Side-chain swaps in a minibinder against a Thermococcus protein

The starting design is a helical minibinder of 84 residues, modelled against the Nitrosopumilus output domain-containing protein from Thermococcus.

Target sequence: MSDPRVGSAMVTATAKEILRRLGRPFEATITAYLNSKYDKGIEIIEEDPRKFYSALKELFGEFAAKIFIYNLVAELHLPVKSTEIEDLLQILEEYIGG

Starting design: DLLREKKEELREEIFELYEKFFSKESERGRKRILEVIKKELGLDEEEAVKMVEMFRRKLIEYVIEMAIELVEEGLWEEFPKDFE

This is the structural model for those sequences.
Amino acid sequence: MSDPRVGSAMVTATAKEILRRLGRPFEATITAYLNSKYDKGIEIIEEDPRKFYSALKELFGEFAAKIFIYNLVAELHLPVKSTEIEDLLQILEEYIGG
Amino acid sequence: DLLREKKEELREEIFELYEKFFSKESERGRKRILEVIKKELGLDEEEAVKMVEMFRRKLIEYVIEMAIELVEEGLWEEFPKDFE
């Protein structure tokens, strides 16, 4: 049984860790774009993973954005049986909500 | 070293697939990233262009490494279908 507040914080922390591994400028650029678009940084993923994915898609293209979402789900040690973006996003939504 | 040969073949396939999608979407994305970088990081045009090129190189490496992980998980053959 997971606490929704623990799950959402873990998703945000993991996303930040992945971006930091790509580089501080990556993280800064994404944060700035999300703030300009949604008035929130990477934490928007806790409210709506689809908005986060959409921003990644607009900046880096669908392929890279999908790869990032896959990586995030995998880093959370969640079972991945499909790489359909809808399935991946649903996994994140359930993890955050459950 | 059969696994290594398979990984090398996948690197080429992934690169070609990524170039296909990136070239179609990348000009809008590139312009958007440039504007964000100049505004938020305070870099001039020349510095911002160099940073975008660094982003592209790092992003390609990242995509390749994750695709290798997808192969190891048995998911790779499904992943490319989403971009056809």
């Amino acid at each position: 049984m997971s606490d929704p507040r623990v799950g959402s914080a873990m998703v945000t922390a993991t996303a930040k860790e992945i971006l930091r591994r790509l580089g501080r400028p990556f993280e800064a650029t994404i944060t700035a774009y999300l703030n300009s678009k949604y008035d929130k940084g990477i934490e928007i993923i806790e409210e709506d993973p689809r908005k986060f994915y959409s921003a990644l898609k607009e900046l880096f293209g669908e392929f890279a954005a999908k790869i990032f979402i896959y990586n995030l789900v995998a880093e959370l040690h969640l079972p991945v049986k499909s790489t359909e973006i809808e399935d991946l996003l649903q996994i994140l939504e359930e993890y955050i909500g459950g | 070293d059969l696994l290594r040969e398979k990984k090398e073949e996948l690197r080429e396939e992934i690169f070609e697939l990524y170039e296909k999608f990136f070239s179609k979407e990348s000009e809008r994305g590139r312009k958007r990233i440039l504007e964000v970088i100049k505004k938020e990081l305070g870099l001039d045009e020349e510095e911002a262009v160099k940073m975008v090129e660094m982003f592209r190189r790092k992003l390609i490496e990242y995509v390749i490494e994750m695709a290798i992980e997808l192969v190891e998980e048995g998911l790779w053959e499904e992943f490319p279908k989403d971009f056809e």

The binder's first helix lies along target Thr29, Tyr33, Leu59 and Phe60. Its second runs from target Pro25 and Phe26 toward Ile67 and Asn71, and its third meets target Phe63, Lys66 and Thr83. All structures and outcomes here come from computational predictions assessed at the interface, not from measurements. Each variant is compared with the parent sequence, the best design up to that point, and every swap is in the binder.

Problem: Arg32, in the first helix, rests against target Tyr33 and Leu59. What does p.Arg32Gly do?

Solution: It ranks lower, and the parent sequence stays. The variant cannot be placed on the target with confidence, so its contacts are unknown. Glycine's flexibility may unsettle the helix.

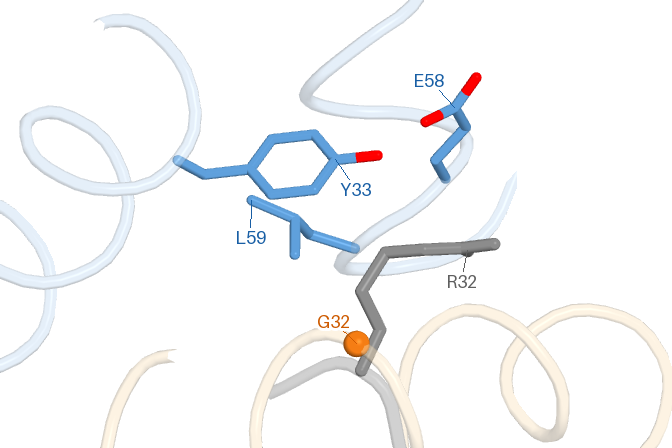
The swap p.Arg32Gly near target Tyr33, Glu58 and Leu59, with the old side chain gray, the new one orange and target residues blue. Here and below, any dashes link polar atoms that lie close in one sampled model; only those that persist from model to model count as bonds in the text.

Problem: Suppose the same arginine, beside target Tyr33 and Leu59, undergoes p.Arg32Ser. What follows?

Solution: The ranking holds level, and the swap is set aside. Ser32 only grazes target Leu59, while the third helix gains contacts with target Tyr70 and Thr83. The long side chain seems dispensable, suggesting that glycine's trouble lies in the backbone.

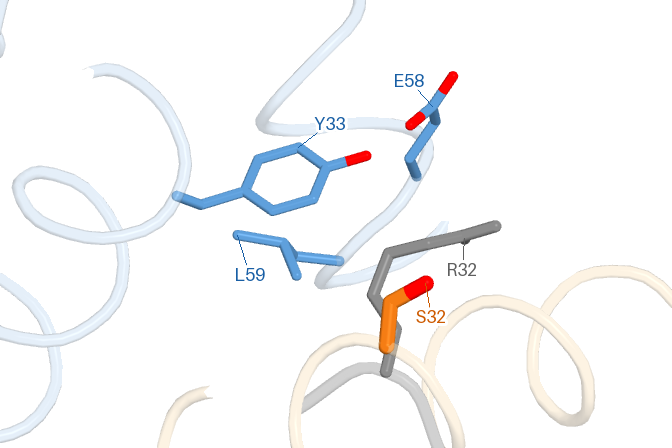
The swap p.Arg32Ser beside target Tyr33, Glu58 and Leu59.

Problem: Met66, in the second helix, contacts target Ile67 and Asn71. How does p.Met66Val fare?

Solution: It is predicted to boost binding and joins the parent sequence. Val66 keeps both neighbors and adds target Tyr70. A compact, branched side chain may fit this spot more snugly than flexible methionine.

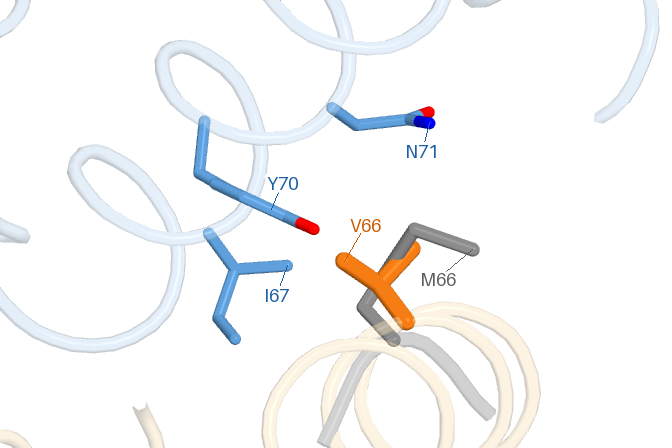
The swap p.Met66Val with target Ile67, Tyr70 and Asn71.

Problem: Phe79, in the third helix, sits among target Phe63, Lys66, Ile67 and Thr83. What comes of p.Phe79Ala?

Solution: The predicted loss is large, and phenylalanine stays. Ala79 scarcely reaches target Phe63, and binder Glu25 loses its hydrogen bond to the target Glu62 backbone. A methyl group probably leaves empty a hydrophobic space that the ring fills.

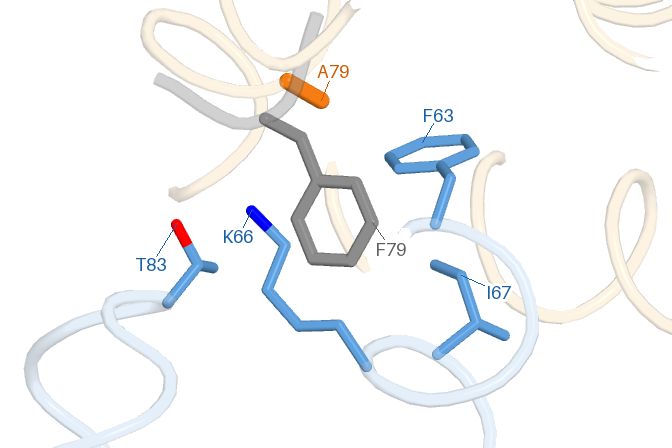
The swap p.Phe79Ala among target Phe63, Lys66, Ile67 and Thr83.

Problem: Ile37, in the first helix, leans on target Thr29. What is the effect of p.Ile37Leu?

Solution: This variant ranks higher and becomes the parent sequence. Leu37 only brushes target Thr29, while binder Phe83 picks up contact with target Lys66. The local contacts do not explain the result, though leucine generally suits helices better than isoleucine.

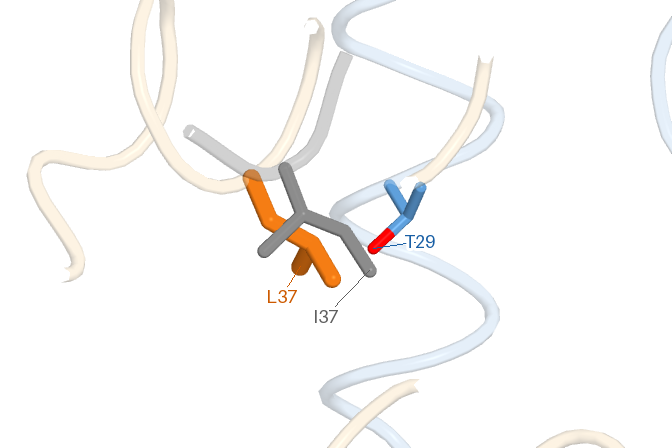
The swap p.Ile37Leu next to target Thr29.

Problem: Binder Phe22 contacts target Phe60, Phe63 and Ala64. Binder Leu37 lightly touches target Thr29, as Glu40 does target Ala32 and Ser36, and Glu78 target Thr83. What if p.Phe22Met, p.Leu37Phe, p.Glu40Asp and p.Glu78Arg come together?

Solution: They are predicted to diminish binding, and none is kept. Met22 has no lasting target contact, Phe37 and Arg78 remain marginal, and Asp40 settles against target Ala32. Losing the ring at 22 could matter, but the swaps cannot be judged separately.

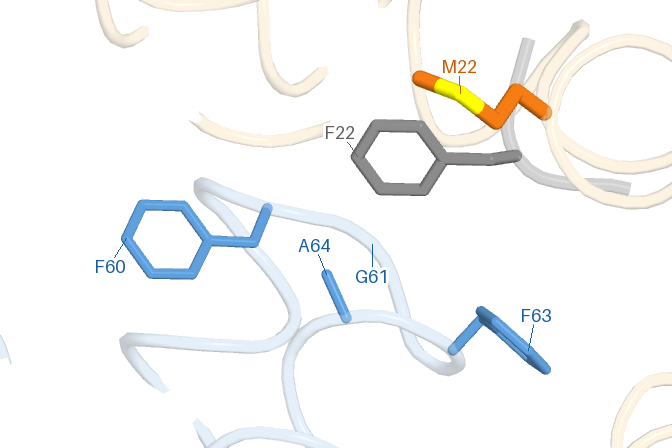
The swap p.Phe22Met near target Phe60, Gly61, Phe63 and Ala64.

Problem: Binder Glu25 meets target Gly61 and Glu62, hydrogen bonding to the latter's backbone despite their like charges. Binder Ile33 contacts target Leu59 and Phe60; Phe55 covers target Pro25, Phe26 and Thr29; Lys58 grazes target Leu22. What do p.Glu25Thr, p.Ile33Val, p.Phe55Ile and p.Lys58Arg do jointly?

Solution: The ranking is essentially unchanged, so the parent sequence stands. Arg58 lies against target Leu22 and hydrogen bonds to the target Arg21 backbone. Val33 adds target Thr29, Ile55 trades it for target Phe60, and Thr25 retains only a faint touch on target Gly61. Gains and losses may cancel.

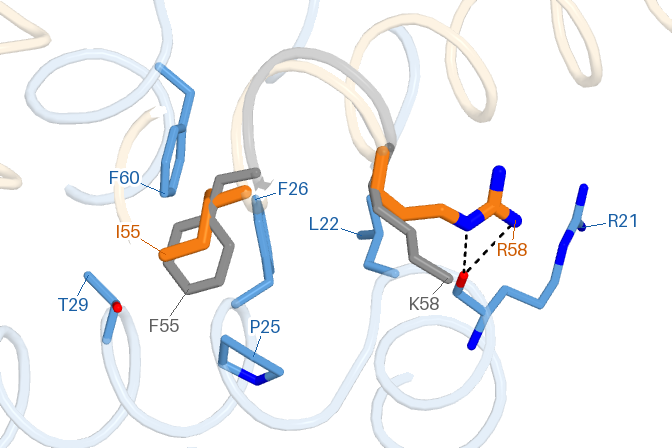
The swaps p.Phe55Ile and p.Lys58Arg with target Arg21, Leu22, Pro25, Phe26, Thr29 and Phe60.

Problem: Binder Gly29 only skims target Glu58 and Leu59. With Glu25 left alone, what happens when p.Gly29Leu accompanies p.Ile33Val, p.Phe55Ile and p.Lys58Arg?

Solution: The result is a predicted gain, and all four swaps are carried forward. Leu29 nestles against target Leu59, Phe60 and Gly61. Val33 keeps target Leu59 and Phe60, Ile55 keeps target Pro25 and Phe26, and Arg58 repeats its hydrogen bond. As in the previous variant, binder Arg32 forms a salt bridge with target Glu58. Leucine plausibly fills a gap and steadies the helix, but the two variants also differ at 25, so its share is uncertain.

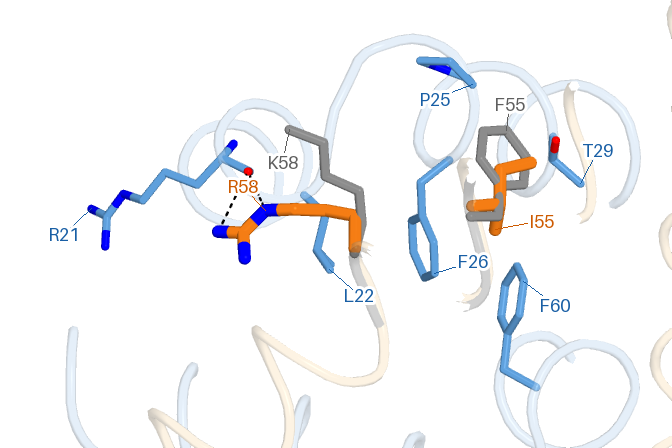
The swaps p.Phe55Ile and p.Lys58Arg in this variant, near target Arg21, Leu22, Pro25, Phe26, Thr29 and Phe60.

Problem: Tyr62, in the second helix, contacts target Ile18, Leu22, Ile67 and Phe68 and hydrogen bonds to target Asn71. Where does p.Tyr62Gln rank?

Solution: It ranks lower, and tyrosine stays. Gln62 holds on to target Leu22 alone, and the hydrogen bond disappears. This pocket seems to suit a broad ring with a polar tip, which glutamine cannot supply.

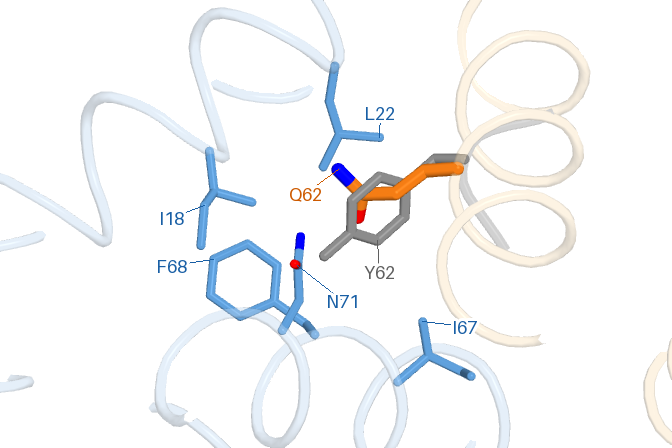
The swap p.Tyr62Gln among target Ile18, Leu22, Ile67, Phe68 and Asn71.

Problem: Ser23, in the first helix, has no persistent target contact. What does p.Ser23Ala bring?

Solution: There is no clear predicted change, and serine remains. Ala23 also stays clear of the target, which probably explains the indifference.

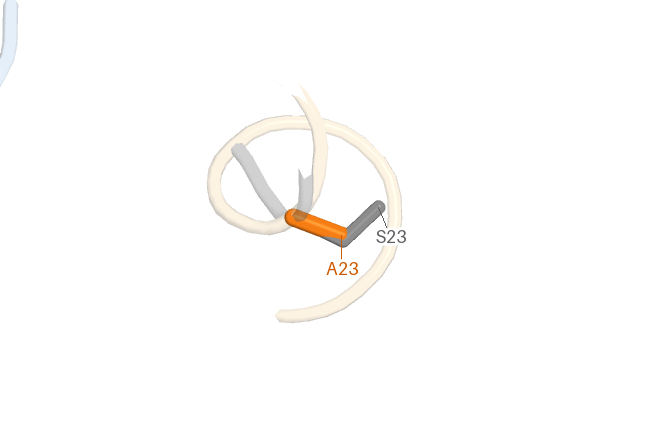
The swap p.Ser23Ala, with no target residue close enough to draw.

Problem: Glu53, in the second helix, likewise lacks a regular partner on the target. How does p.Glu53Asp compare?

Solution: It ranks alongside the parent sequence and is not adopted. Asp53 keeps the charge and remains off the interface, so little seems to be at stake.

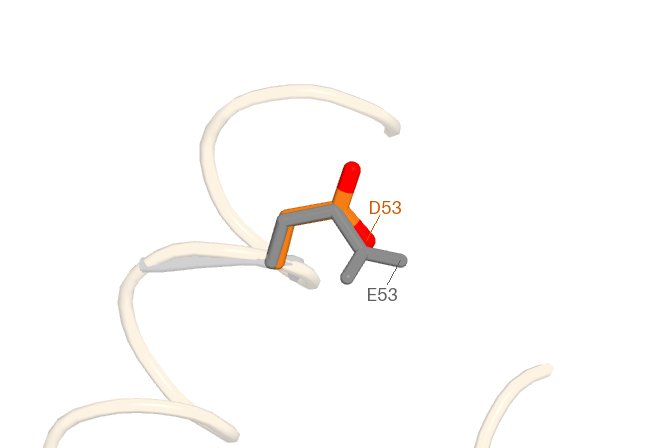
The swap p.Glu53Asp, with no target residue near enough to show.

Problem: Asp82, in the third helix, forms a salt bridge with target Lys66 and sits near the like-charged target Glu84. What follows from p.Asp82Ser?

Solution: Predicted binding holds steady, and aspartate is retained. Ser82 hydrogen bonds to target Lys66. That bond, with relief from the repulsion, may offset the lost salt bridge.

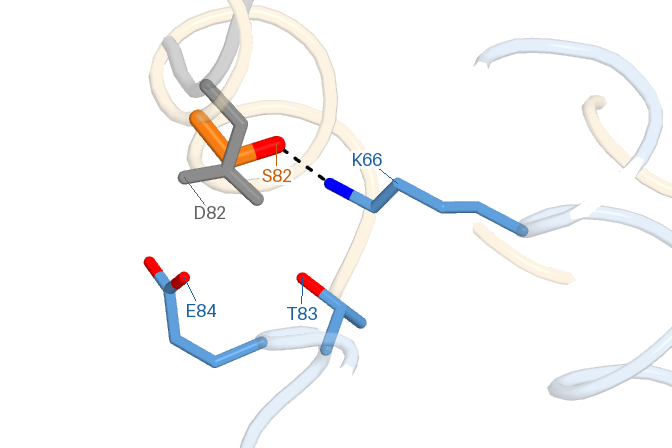
The swap p.Asp82Ser with target Lys66, Thr83 and Glu84.

Problem: Met54, in the second helix, just reaches target Pro25. What about p.Met54Glu?

Solution: The variant ties with the parent sequence, which stays. Glu54 touches target Pro25 just as lightly, though binder Arg58 slips off target Leu22. This edge position is probably exposed enough to accept a charge.

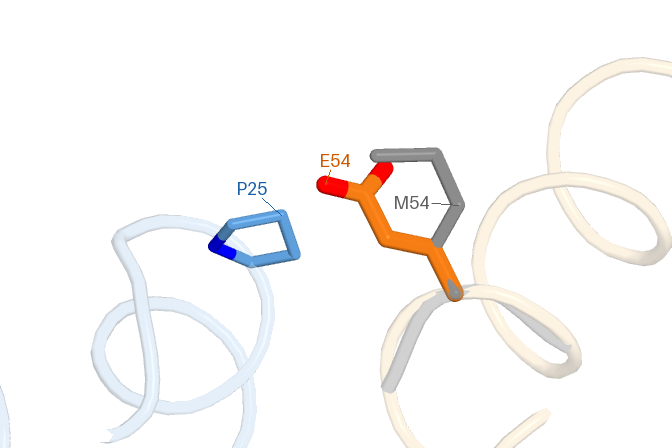
The swap p.Met54Glu beside target Pro25.

Problem: Glu40, in the first helix, now rests on target Ser36. What does p.Glu40Asp do alone?

Solution: It brings neither predicted gain nor loss and is left out. The shorter Asp40 skims target Ala32 and Ser36. Its neutrality suggests that other swaps drove the decline when it appeared earlier.

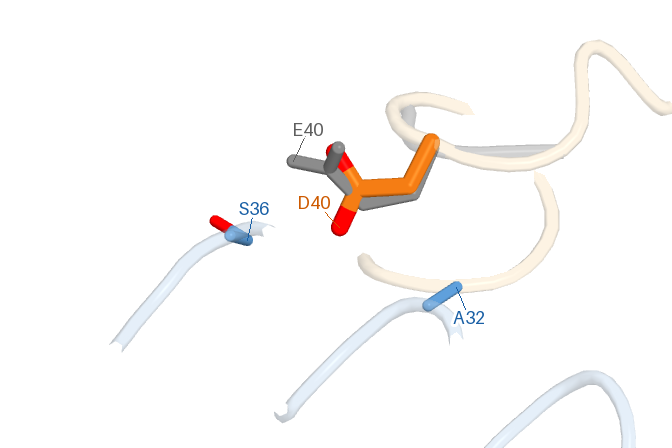
The swap p.Glu40Asp near target Ala32 and Ser36.

Problem: Binder Val36 contacts target Thr29 and Tyr33, and binder Leu59 contacts target Phe26, Phe60 and Ala64. Binder Glu78 grazes target Thr83, beside Phe79 in its pocket at target Phe63 and Ile67. What results from p.Val36Thr, p.Leu59Arg, p.Glu78Tyr and p.Phe79His?

Solution: This variant ranks far lower and is discarded. No reliable placement emerges, so new contacts cannot be described. Making several hydrophobic contact residues polar at once may be too costly. The change at 79 echoes the alanine result, but no swap is isolated.

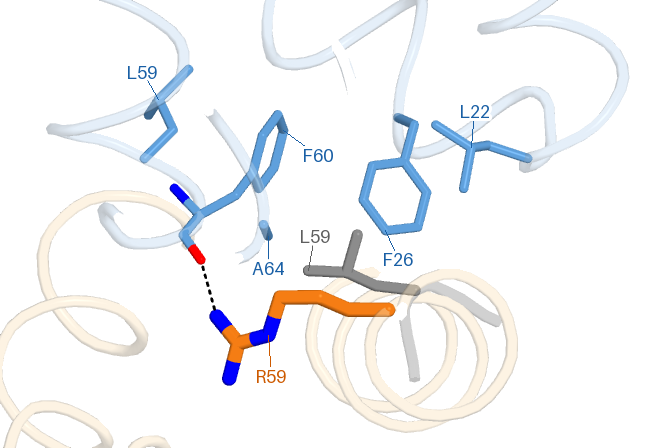
The swap p.Leu59Arg with target Leu22, Phe26, Leu59, Phe60 and Ala64.

Problem: Glu69, in the second helix, brushes target Tyr70, Asn71 and Ala74. How does p.Glu69Leu turn out?

Solution: The ranking hardly moves, and glutamate stays. Leu69 merely skims target Tyr70 and Asn71, apparently burying too little surface to profit from being hydrophobic.

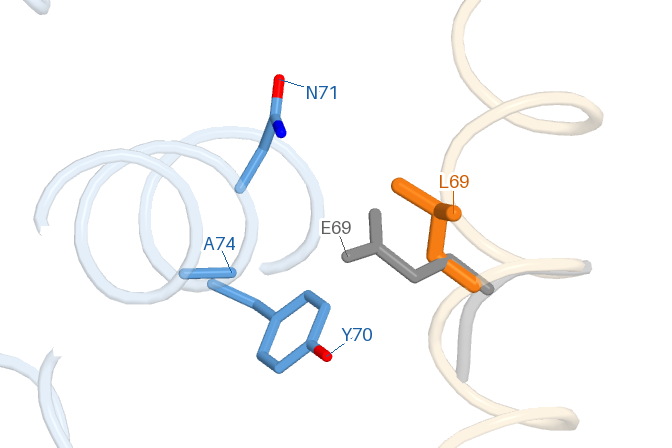
The swap p.Glu69Leu near target Tyr70, Asn71 and Ala74.

Problem: Binder Phe22 contacts target Phe63, and Leu29 meets target Leu59, Phe60 and Gly61. Binder Leu59 lies against target Phe26, Phe60 and Ala64, and Val63 against target Phe63 and Ala64. What comes of p.Phe22Trp, p.Leu29Met, p.Leu59Arg and p.Val63Thr?

Solution: Together they leave predicted binding about level, and none is adopted. Trp22 has no stable target contact, Met29 keeps target Phe60 and Gly61, and Thr63 meets target Phe63 and Ile67. Arg59 stays by target Ala64 and hydrogen bonds to the target Phe60 backbone, perhaps compensating for lost packing. Arginine at 59 can therefore be accommodated, and neither ring-swapping variant shows that contact from 22 is essential.

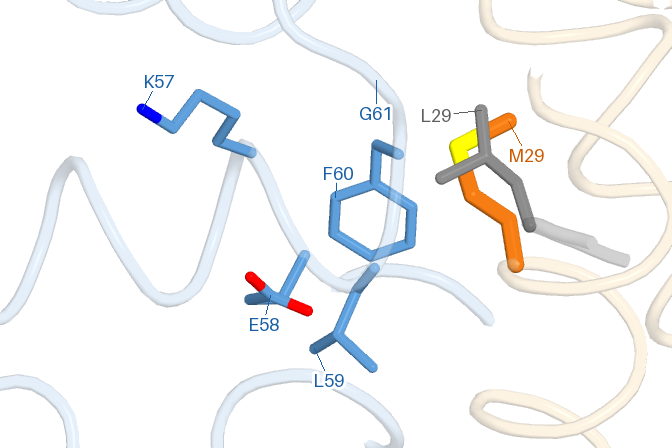
The swap p.Leu29Met with target Lys57, Glu58, Leu59, Phe60 and Gly61.

The best design overall carries p.Gly29Leu, p.Ile33Val, p.Ile37Leu, p.Phe55Ile, p.Lys58Arg and p.Met66Val. It ranks far higher than the start, and its interface is predicted with confidence.

Final design: DLLREKKEELREEIFELYEKFFSKESERLRKRVLEVLKKELGLDEEEAVKMVEMIRRRLIEYVIEVAIELVEEGLWEEFPKDFE

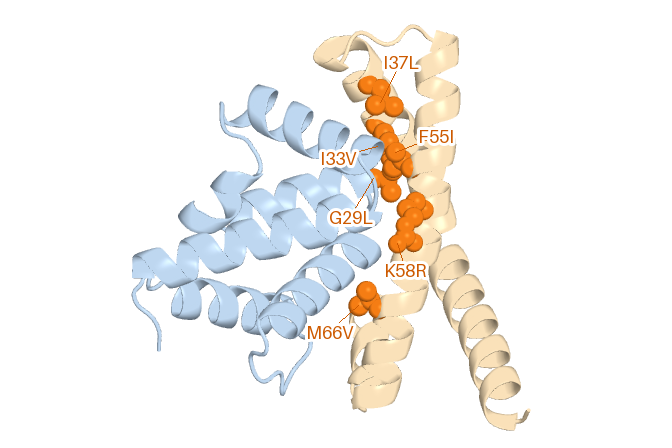
The final complex, with the target pale blue, the binder pale orange and side chains that differ from the start as orange spheres.

What does this target want from a binder? The predictions favor aromatic anchors: binder Phe79 against target Phe63 and Ile67, and binder Tyr62 between target Leu22, Ile67 and Phe68, hydrogen bonding to target Asn71. They also favor valine at binder 66 and leucine at 37. Binder Leu29, Val33, Ile55 and Arg58 are favored as a group, covering the hydrophobic surface around target Phe26 and Phe60 and reaching the target Arg21 backbone.

Binder positions 23, 40, 53, 54, 69 and 82 tolerate the single swaps tried, and 32 accepts serine. The predictions argue against glycine at 32, against replacing the rings at 62 and 79 with smaller side chains, and against making binder 36, 59 and 79 more polar all at once.